Side-chain variants of an antibody Fv against a bacterial growth inhibitor

An arginine on one strand of the target, a bacterial growth inhibitor, is surrounded by the CDR3 loops of the starting antibody Fv. Nearby lie several lysines, a short stretch of helix and a loop bearing leucines.

Target sequence: MTSYKQRDIVLVDFGFSEETGSKKRPALIISSEDYHQSRHDVIVMAITSNVKRTFVGDTRIDEWKTAGLLYPSLVAGIIRTIKHTMVIRKLGVLAQHDFQKVSNSIKKVINL

Starting design: VH: QVQLQESGPGLVKPSETLSLTCTVSGFSISDYSWHWVRQAPGKGLEWLGVITGSGSTEYNTPFTSRLTISVDTSKNQFSLKLSSVTAADTAVYYCAREGQSAFDHWGQGTLVTVSS VL: EIVLTQSPDFQSVTPKEKVTITCRASQSVDIYFHWYQQKPDQSPKLLIKHATTLESGIPSRFSGSGSGTDFTLTINSLEAEDAATYYCQQSLSEPFTFGQGTKLEIK

The predicted pose of the binder on its target:
Amino acid sequence: MTSYKQRDIVLVDFGFSEETGSKKRPALIISSEDYHQSRHDVIVMAITSNVKRTFVGDTRIDEWKTAGLLYPSLVAGIIRTIKHTMVIRKLGVLAQHDFQKVSNSIKKVINL
Amino acid sequence: QVQLQESGPGLVKPSETLSLTCTVSGFSISDYSWHWVRQAPGKGLEWLGVITGSGSTEYNTPFTSRLTISVDTSKNQFSLKLSSVTAADTAVYYCAREGQSAFDHWGQGTLVTVSS
Amino acid sequence: EIVLTQSPDFQSVTPKEKVTITCRASQSVDIYFHWYQQKPDQSPKLLIKHATTLESGIPSRFSGSGSGTDFTLTINSLEAEDAATYYCQQSLSEPFTFGQGTKLEIK
């Protein structure tokens, strides 16, 4: 029943943080449906509200409210493969314009 | 300004399929998550399910075998079909938009009565 | 499934008094917690989102507090138009769930 699609903004349980216990953070699904069908994993990029510091691969989100985020945010150039069971739920969908910017940022990180 | 409007038959016979459409104006349906919530007469609110703008769905457990939520982006609409209805499905049906995890816009609601 | 239990089920209140409605979640919902007002024969209306944030257009006499499992809706100086049923709701995890409702009447 639970299916994830590219551009979905999800809430992820990244496990225990020594400061705060279980750490729940938004993330962007970047993996394809074919990837999800063949594995029990999804590939995500972290999302942070710490928008004052930027690194190579980071993308500021223009339409963060419609994406279901609570604060001005960016997609960090941090790519993770996580188990689908770590996904708590879908928060929203990243607008096409913002996702195109993320796609360009991924190309820079991986040099494709 | 965002407006949601439910439409569909107000009377459905037992064992038939309840079918409703929510028409959305003011925003692109592909940019949000969309919910169906119902309220039996004199009772509380019951969440039925969600569809994202990308077409992903999740249904409340009692409805997984009977409920289908779908989206039509060209018409800026999303729909509910509930099969094999009984009198217990008599309720006001609301469509709602999820903005920042809250239901920030609701339709006016439409009463659907299941009766012979 | 996360169960939300409101208290009280019903309250009759004099205008200009302070009203407090509580909601307890069976497990932590963090700040994915919201309050709705529903007047008779109307659709629900979002009052407070994310436990404490007042929705635009809602009078400042409404406020929300709490986090985790225990949440409170407060109406300072109740007005006659506030007669309604109030629902809490969690959106941390599906299925989304509502409290059973608190009906508020004016004496």

Binder residues carry H: for the heavy chain or L: for the light chain, and target residues have no prefix. Numbering is sequential along each chain and follows no antibody scheme. All structures and binding effects here are computed estimates that await experimental confirmation.

In the starting model, Arg89 forms a salt bridge with H:Glu98 and hydrogen bonds with H:Ser101 and the backbones of L:Ser91 and L:Leu92, while L:Glu94 and L:Phe96 rest against it. CDR-H2 covers Lys90 and the target's N-terminal segment. CDR-L1 and CDR-L2 meet Leu70, and H:Tyr32 and H:Gln100 lie against the helix at Thr66 and Lys65, respectively. Each step is compared with the working design, the best variant up to that point.

Step 1. With H:Gln100Phe introduced, the predicted affinity of the binder for the target falls sharply. This CDR-H3 glutamine lies against Lys65 and hydrogen bonds to the backbone of Leu69. Phenylalanine is bulkier and has no polar group to make that bond. The variant cannot be placed reliably on the target, so either explanation is an inference from the old contacts.

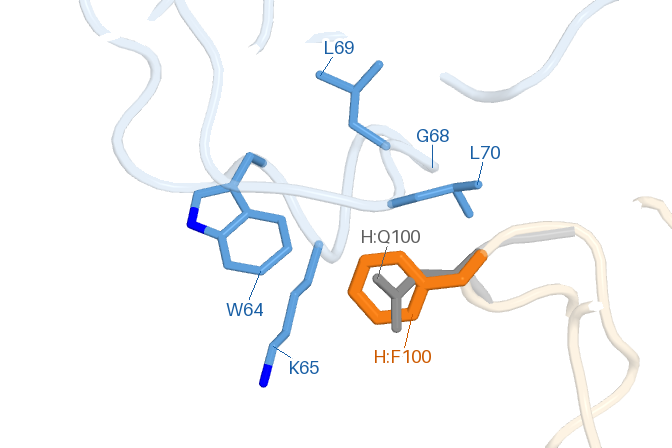
H:Gln100Phe laid onto the earlier design's pose near Lys65, Leu69 and Leu70, with the old side chain gray, the new one orange and target residues blue. The close-ups each come from a single predicted structure, whose polar contacts are dashed; the description keeps to bonds found in a majority of the models.

Step 2. Following L:Ser91Gly, the complex shows impaired binding in the prediction. This CDR-L3 serine bonds to Arg89 through its backbone, which glycine could in principle still do. Glycine's flexibility may loosen the loop that presents that backbone, although there is no dependable pose to check this against. Serine stays.

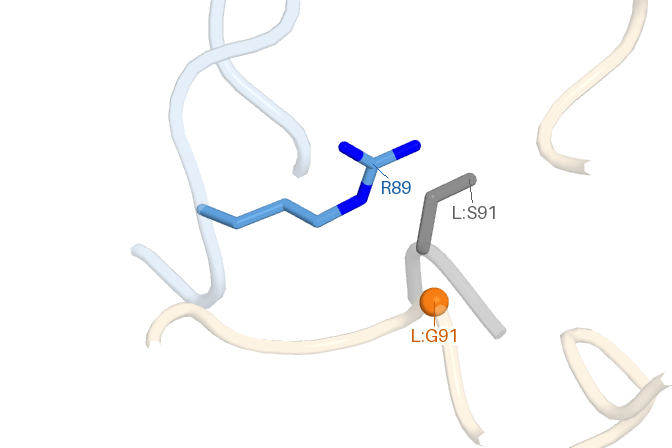
L:Ser91Gly beside target Arg89.

Step 3. Introducing H:Gln100Glu is expected to lower binding greatly. Glutamate has nearly the shape of glutamine, and its charge might seem suited to Lys65, yet the model finds no convincing placement. If the glutamine amide donates its hydrogen bond to the Leu69 carbonyl, a carboxylate cannot replace it and would be costly to shield from water there.

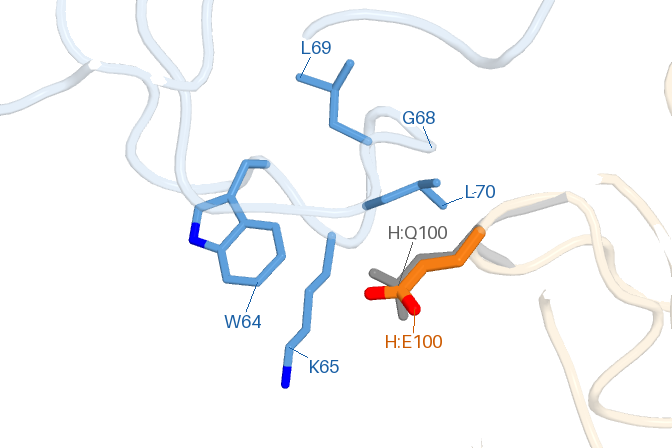
H:Gln100Glu laid onto the earlier design's pose, with Lys65, Gly68 and Leu69.

Step 4. With H:Ser30Thr/L:Glu94Tyr introduced, computed affinity rises substantially. In CDR-H1, threonine only grazes Val93, as serine does. In CDR-L3, tyrosine keeps the contact with Arg89 and adds a hydrogen bond to the backbone of Lys90. An aromatic ring offers arginine a broad face, and its hydroxyl can reach the edge of a strand. The contacts point to the tyrosine, but neither substitution is tested alone here. Both enter the working design.

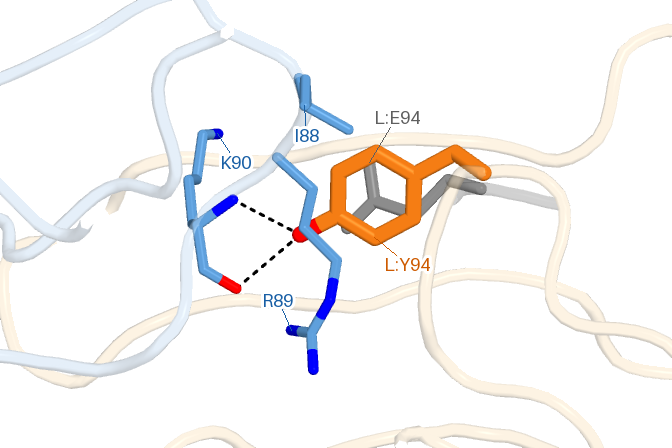
L:Glu94Tyr with target Ile88, Arg89 and Lys90.

Step 5. Following H:Gln100Ile, the modelled complex binds less well. Isoleucine sits against Lys65 and Leu70, and the backbone of H:Thr57 gains a hydrogen bond to Ser3, but the bond to the Leu69 backbone is gone. Nonpolar contact apparently does not repay the loss of that polar link, and glutamine is retained.

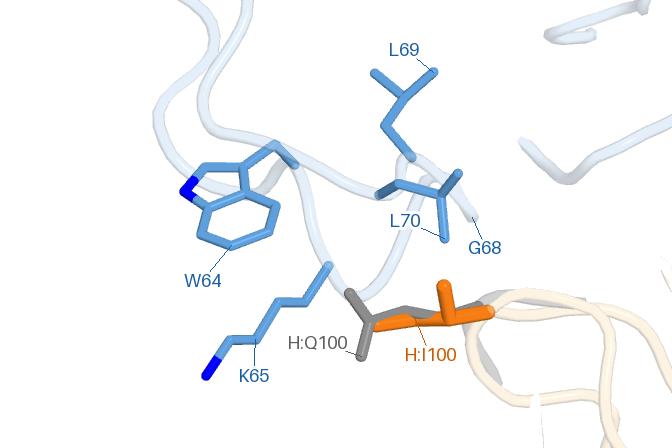
H:Gln100Ile with target Lys65, Leu69 and Leu70.

Step 6. Introducing H:Gln100Phe, now on the design from step 4, is again predicted to lower binding severely. As before, no trustworthy pose emerges. The substitutions gained in the meantime do not appear to compensate for putting a large ring where the amide meets Leu69.

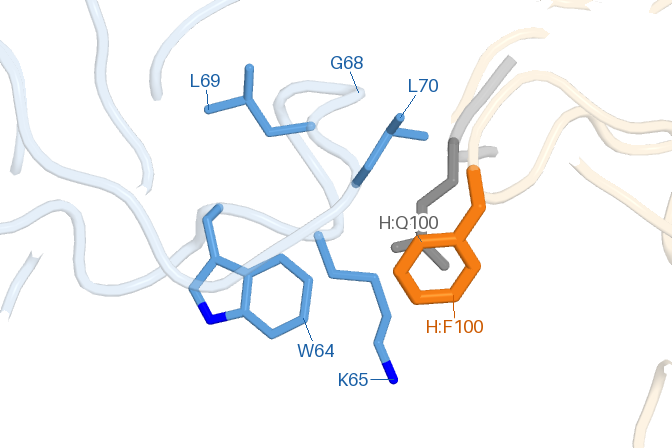
H:Gln100Phe among Trp64, Lys65, Gly68, Leu69 and Leu70.

Step 7. With H:Thr30Ser/H:Ser33Arg introduced, predicted affinity holds roughly steady. H:Ser30 has no persistent contact. H:Ser33, also in CDR-H1, only brushes Leu91 and Gly92, whereas arginine bonds to the Leu91 backbone but brings its positive charge close to Arg89. The light chain gains contacts with Tyr71, Leu70 and Lys24, while H:Thr52 leaves Lys90 and H:Ser54 leaves Lys5 and Asp8. The gains and losses plausibly cancel, and the pair is not carried forward.

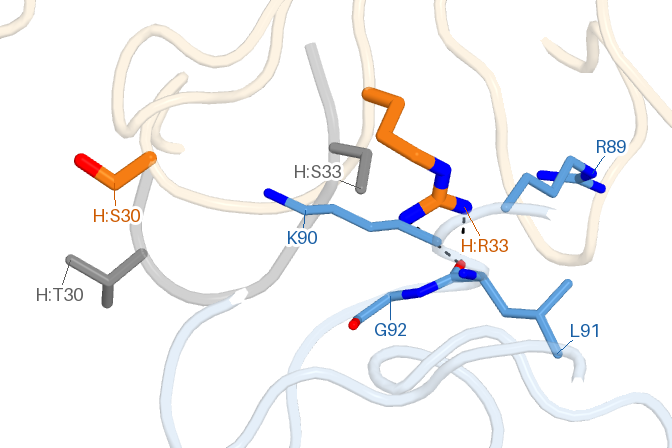
H:Thr30Ser/H:Ser33Arg with the target stretch from Arg89 to Gly92.

Step 8. Following H:Ser33Leu, the complex shows improved binding in the model. Leucine lies along Lys90, Leu91 and Gly92, covering a strand that serine scarcely reaches without adding charge near Arg89. In CDR-H2, H:Glu58 gains a salt bridge with Lys90, and the backbone of H:Thr57 bonds to Ser3. The benefit may come from the direct contact, these neighboring adjustments or both. Leucine joins the working design.

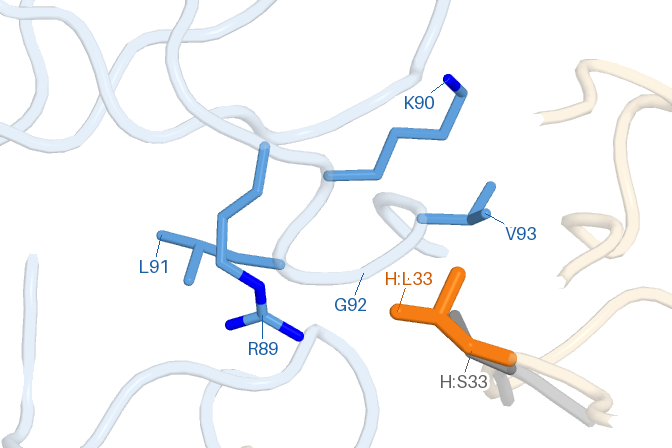
H:Ser33Leu with target Lys90, Leu91 and Gly92.

Step 9. Introducing H:Gln100Val is expected to lower binding. Valine preserves the contacts that glutamine now makes with Lys65 and Leu70, but lacks the hydrogen bond to Leu69. Together with the phenylalanine, glutamate and isoleucine results, this suggests that the neutral amide is what this part of the target rewards.

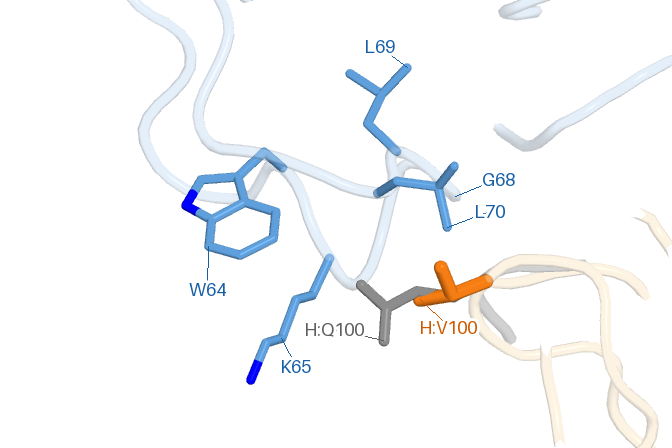
H:Gln100Val near target Lys65, Leu69 and Leu70.

Step 10. With H:Leu33Thr introduced, computed affinity is about the same. Threonine gives up the Lys90 contact and only skims Leu91 and Gly92, while H:Ser54 picks up Val93. That new contact may compensate, but the result cautions against attributing step 8 to leucine's close packing alone. The working design keeps leucine.

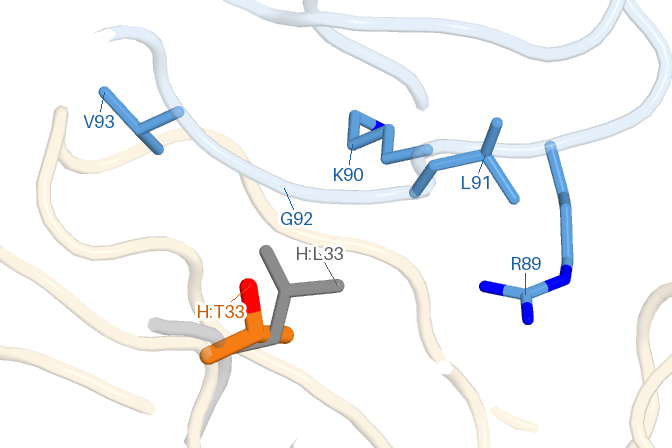
H:Leu33Thr with the target stretch from Arg89 to Val93.

Step 11. Following H:Glu58Leu, predicted binding is impaired. This CDR-H2 glutamate touches Thr2, hydrogen bonds to it and pairs with the charge of Lys90. Leucine retains only the packing against Thr2. New backbone hydrogen bonds link H:Tyr32 to Thr66 and H:Ser54 to Lys5, though the serine no longer rests on that lysine. They seem insufficient to replace the carboxylate's polar contacts, and glutamate stays.

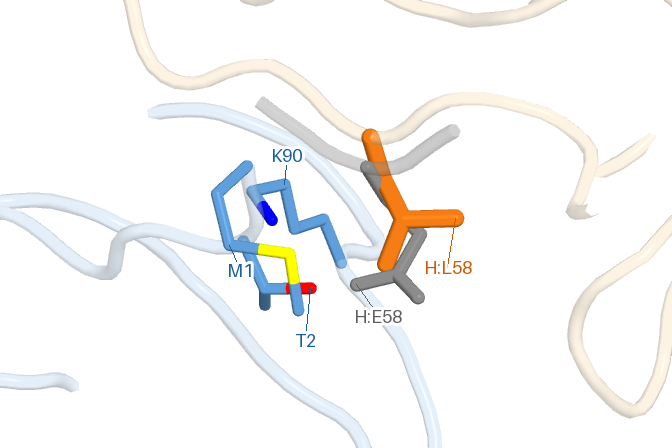
H:Glu58Leu with target Met1, Thr2 and Lys90.

Step 12. Introducing H:Gly99Gln is predicted to raise binding. The CDR-H3 glycine makes no lasting contact, and glutamine reaches Lys65 and Thr66 only marginally, so the contacts do not explain the gain. One possibility is that replacing glycine steadies the loop between H:Glu98 and H:Gln100. The substitution is carried forward.

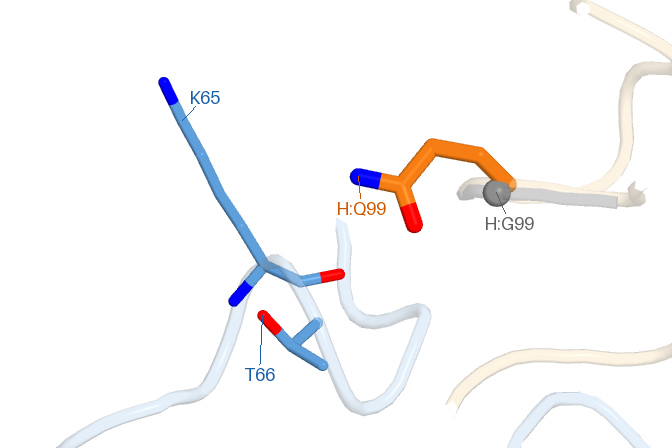
H:Gly99Gln beside target Lys65 and Thr66.

Step 13. With H:Ser54Gln/H:Glu58Tyr introduced, modelled affinity falls. Where serine meets Lys5 and Asp8, glutamine hydrogen bonds with Arg7, Asp8 and the Gln6 backbone, bonds to Lys5 through its own backbone and touches Val93. Tyrosine stays against Thr2 but loses the hydrogen bond to it and the Lys90 salt bridge. H:Thr52 also parts from Lys90, and H:Ser56 from Ser3 and Tyr4. Losing the glutamate is a likely cost, as in step 11, though the substitutions are not separated. Neither is kept.

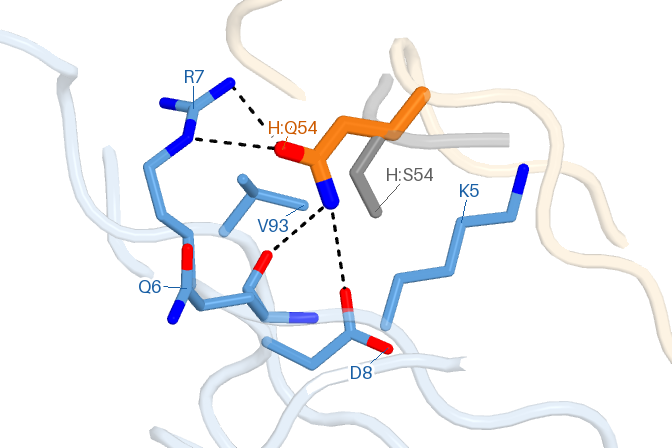
H:Ser54Gln with target Lys5, Gln6, Arg7, Asp8 and Val93.

Step 14. Following L:His50Phe, the complex shows essentially unchanged binding in the prediction. The CDR-L2 histidine is by now only in glancing contact with Leu70. Phenylalanine settles against it, a natural nonpolar pairing, while H:Ser54 loses its contact with Lys5. Closer coverage of Leu70 brings no net advantage here, so histidine remains.

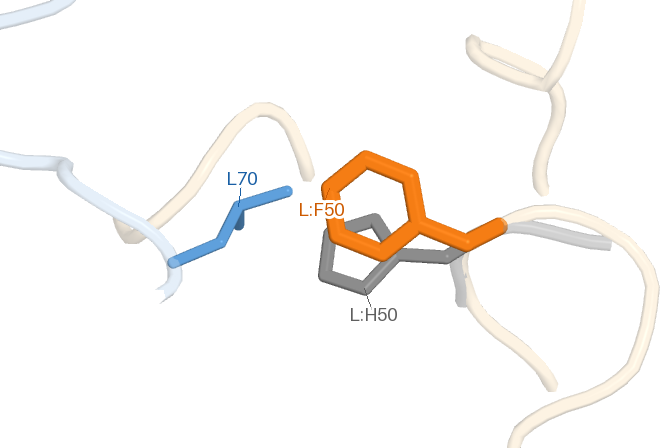
L:His50Phe beside target Leu70.

Step 15. Introducing H:Ser54Asp is expected to leave binding much as it is. Aspartate stays against Lys5 and forms a salt bridge with Lys90, but replaces the hydrogen bond to Asp8 with a close approach of negative charges. The L:Leu92 backbone regains its bond to Arg89, while H:Leu33 withdraws from Lys90 and Leu91, and H:Asp31 from Thr66. These effects appear to balance, and serine is retained.

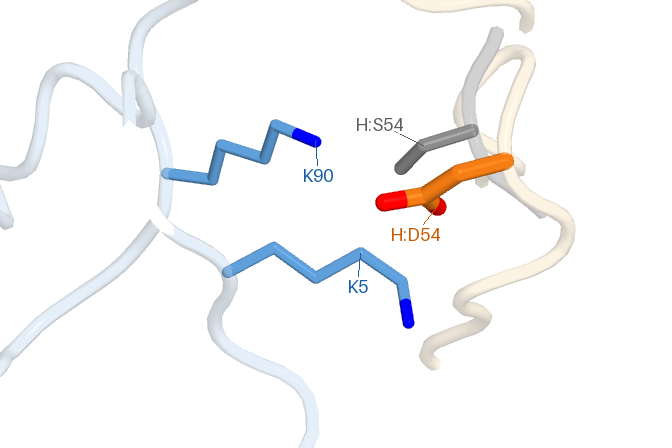
H:Ser54Asp with Lys5 and Lys90, the old binder laid onto the new pose.

Step 16. With H:Thr52Asp introduced, predicted affinity rises. This CDR-H2 threonine rests against Lys90 and Val93. Aspartate gives up Val93 but stays against Lys90 and adds a salt bridge, which seems to outweigh its closeness to Asp8. Hydrogen bonds form from H:Ser56 to the Ser3 backbone, and from the backbones of H:Thr57 and L:Leu92 to Thr2 and Arg89, respectively. H:Ser54 loses its bond to Asp8, and packing is lost between H:Leu33 and Gly92 and between H:Ser56 and Ser3. Set beside step 15, this suggests that the exact placement of an acid near Lys90 matters. Aspartate enters the working design.

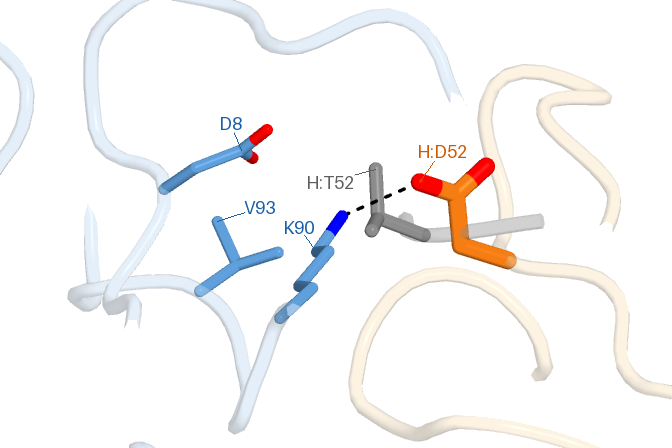
H:Thr52Asp with target Asp8, Lys90 and Val93.

Step 17. Following H:Tyr32Asn, computed binding is about unchanged. The CDR-H1 tyrosine leans on Thr66 in the helix, whereas the shorter asparagine finds no regular partner. The ring's contact therefore appears to contribute little. With nothing gained, tyrosine stays.

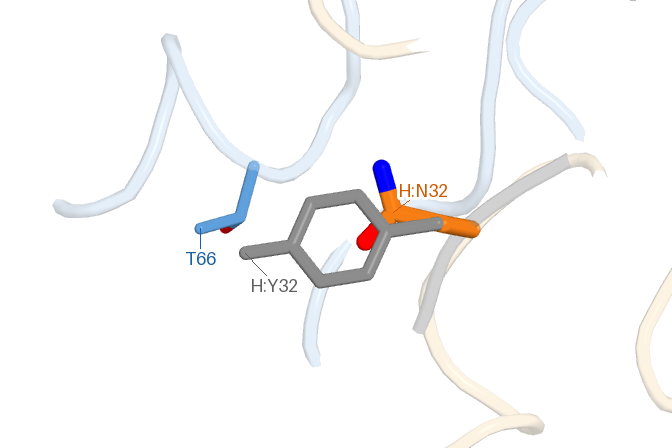
H:Tyr32Asn near target Thr66.

Step 18. Introducing H:Tyr32Ser/H:Glu98Arg is predicted to lower binding drastically. The pair removes the ring on Thr66 and the carboxylate paired with Arg89, and the variant's position on the target is uncertain. Since step 17 tolerates loss of the tyrosine, the likelier cause is the charge reversal, which would set arginine against arginine. That substitution is not tested alone, and neither is kept.

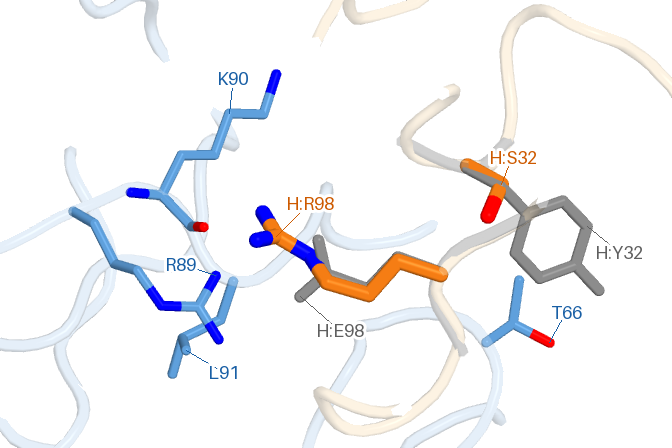
H:Tyr32Ser/H:Glu98Arg laid onto the earlier design's pose, with Thr66, Arg89, Lys90 and Leu91.

The best design of the series is the one from step 16, carrying H:Ser30Thr/H:Ser33Leu/H:Thr52Asp/H:Gly99Gln/L:Glu94Tyr. Its predicted binding is far better than that of the start, and its interface is modelled with confidence.

Final design: VH: QVQLQESGPGLVKPSETLSLTCTVSGFSITDYLWHWVRQAPGKGLEWLGVIDGSGSTEYNTPFTSRLTISVDTSKNQFSLKLSSVTAADTAVYYCAREQQSAFDHWGQGTLVTVSS VL: EIVLTQSPDFQSVTPKEKVTITCRASQSVDIYFHWYQQKPDQSPKLLIKHATTLESGIPSRFSGSGSGTDFTLTINSLEAEDAATYYCQQSLSYPFTFGQGTKLEIK

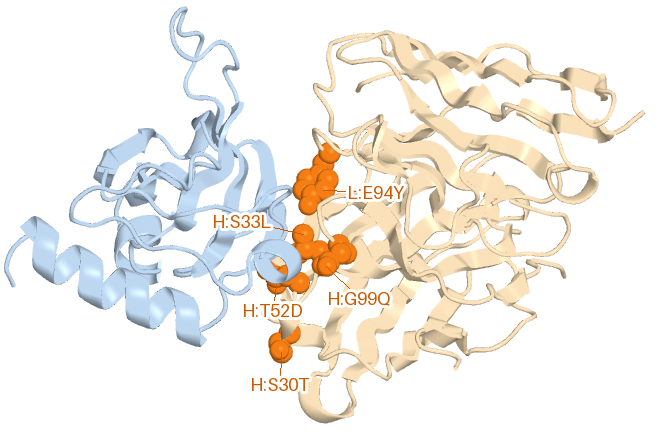
The whole final complex, with the target pale blue, the binder pale orange and the side chains that differ from the start as orange spheres.

For this target, the predictions favor a binder built around Arg89 and Lys90. Arg89 is best met by an acid at H:98, a small hydrogen-bonding side chain at H:101, aromatic rings at L:94 and L:96, and the CDR-L3 backbone, with serine preferred to glycine at L:91. The case for H:101 and L:96 rests on contacts alone, and that for L:Tyr94 on a paired substitution. Lys90 favors aspartate at H:52, with leucine or threonine at H:33 beside the strand. Glutamate is also preferred at H:58 where tested, although it is not among the final model's main contacts.

Toward the helix and the adjoining loop, the predictions favor glutamine at H:100, whose amide reaches the Leu69 backbone, and glutamine over glycine at H:99. Positions H:32, H:54 and L:50 tolerate the single substitutions tried. The changes to avoid are a nonpolar or acidic residue at H:100, loss of the acid at H:58, glycine at L:91 and, most probably, a positive charge at H:98 facing Arg89.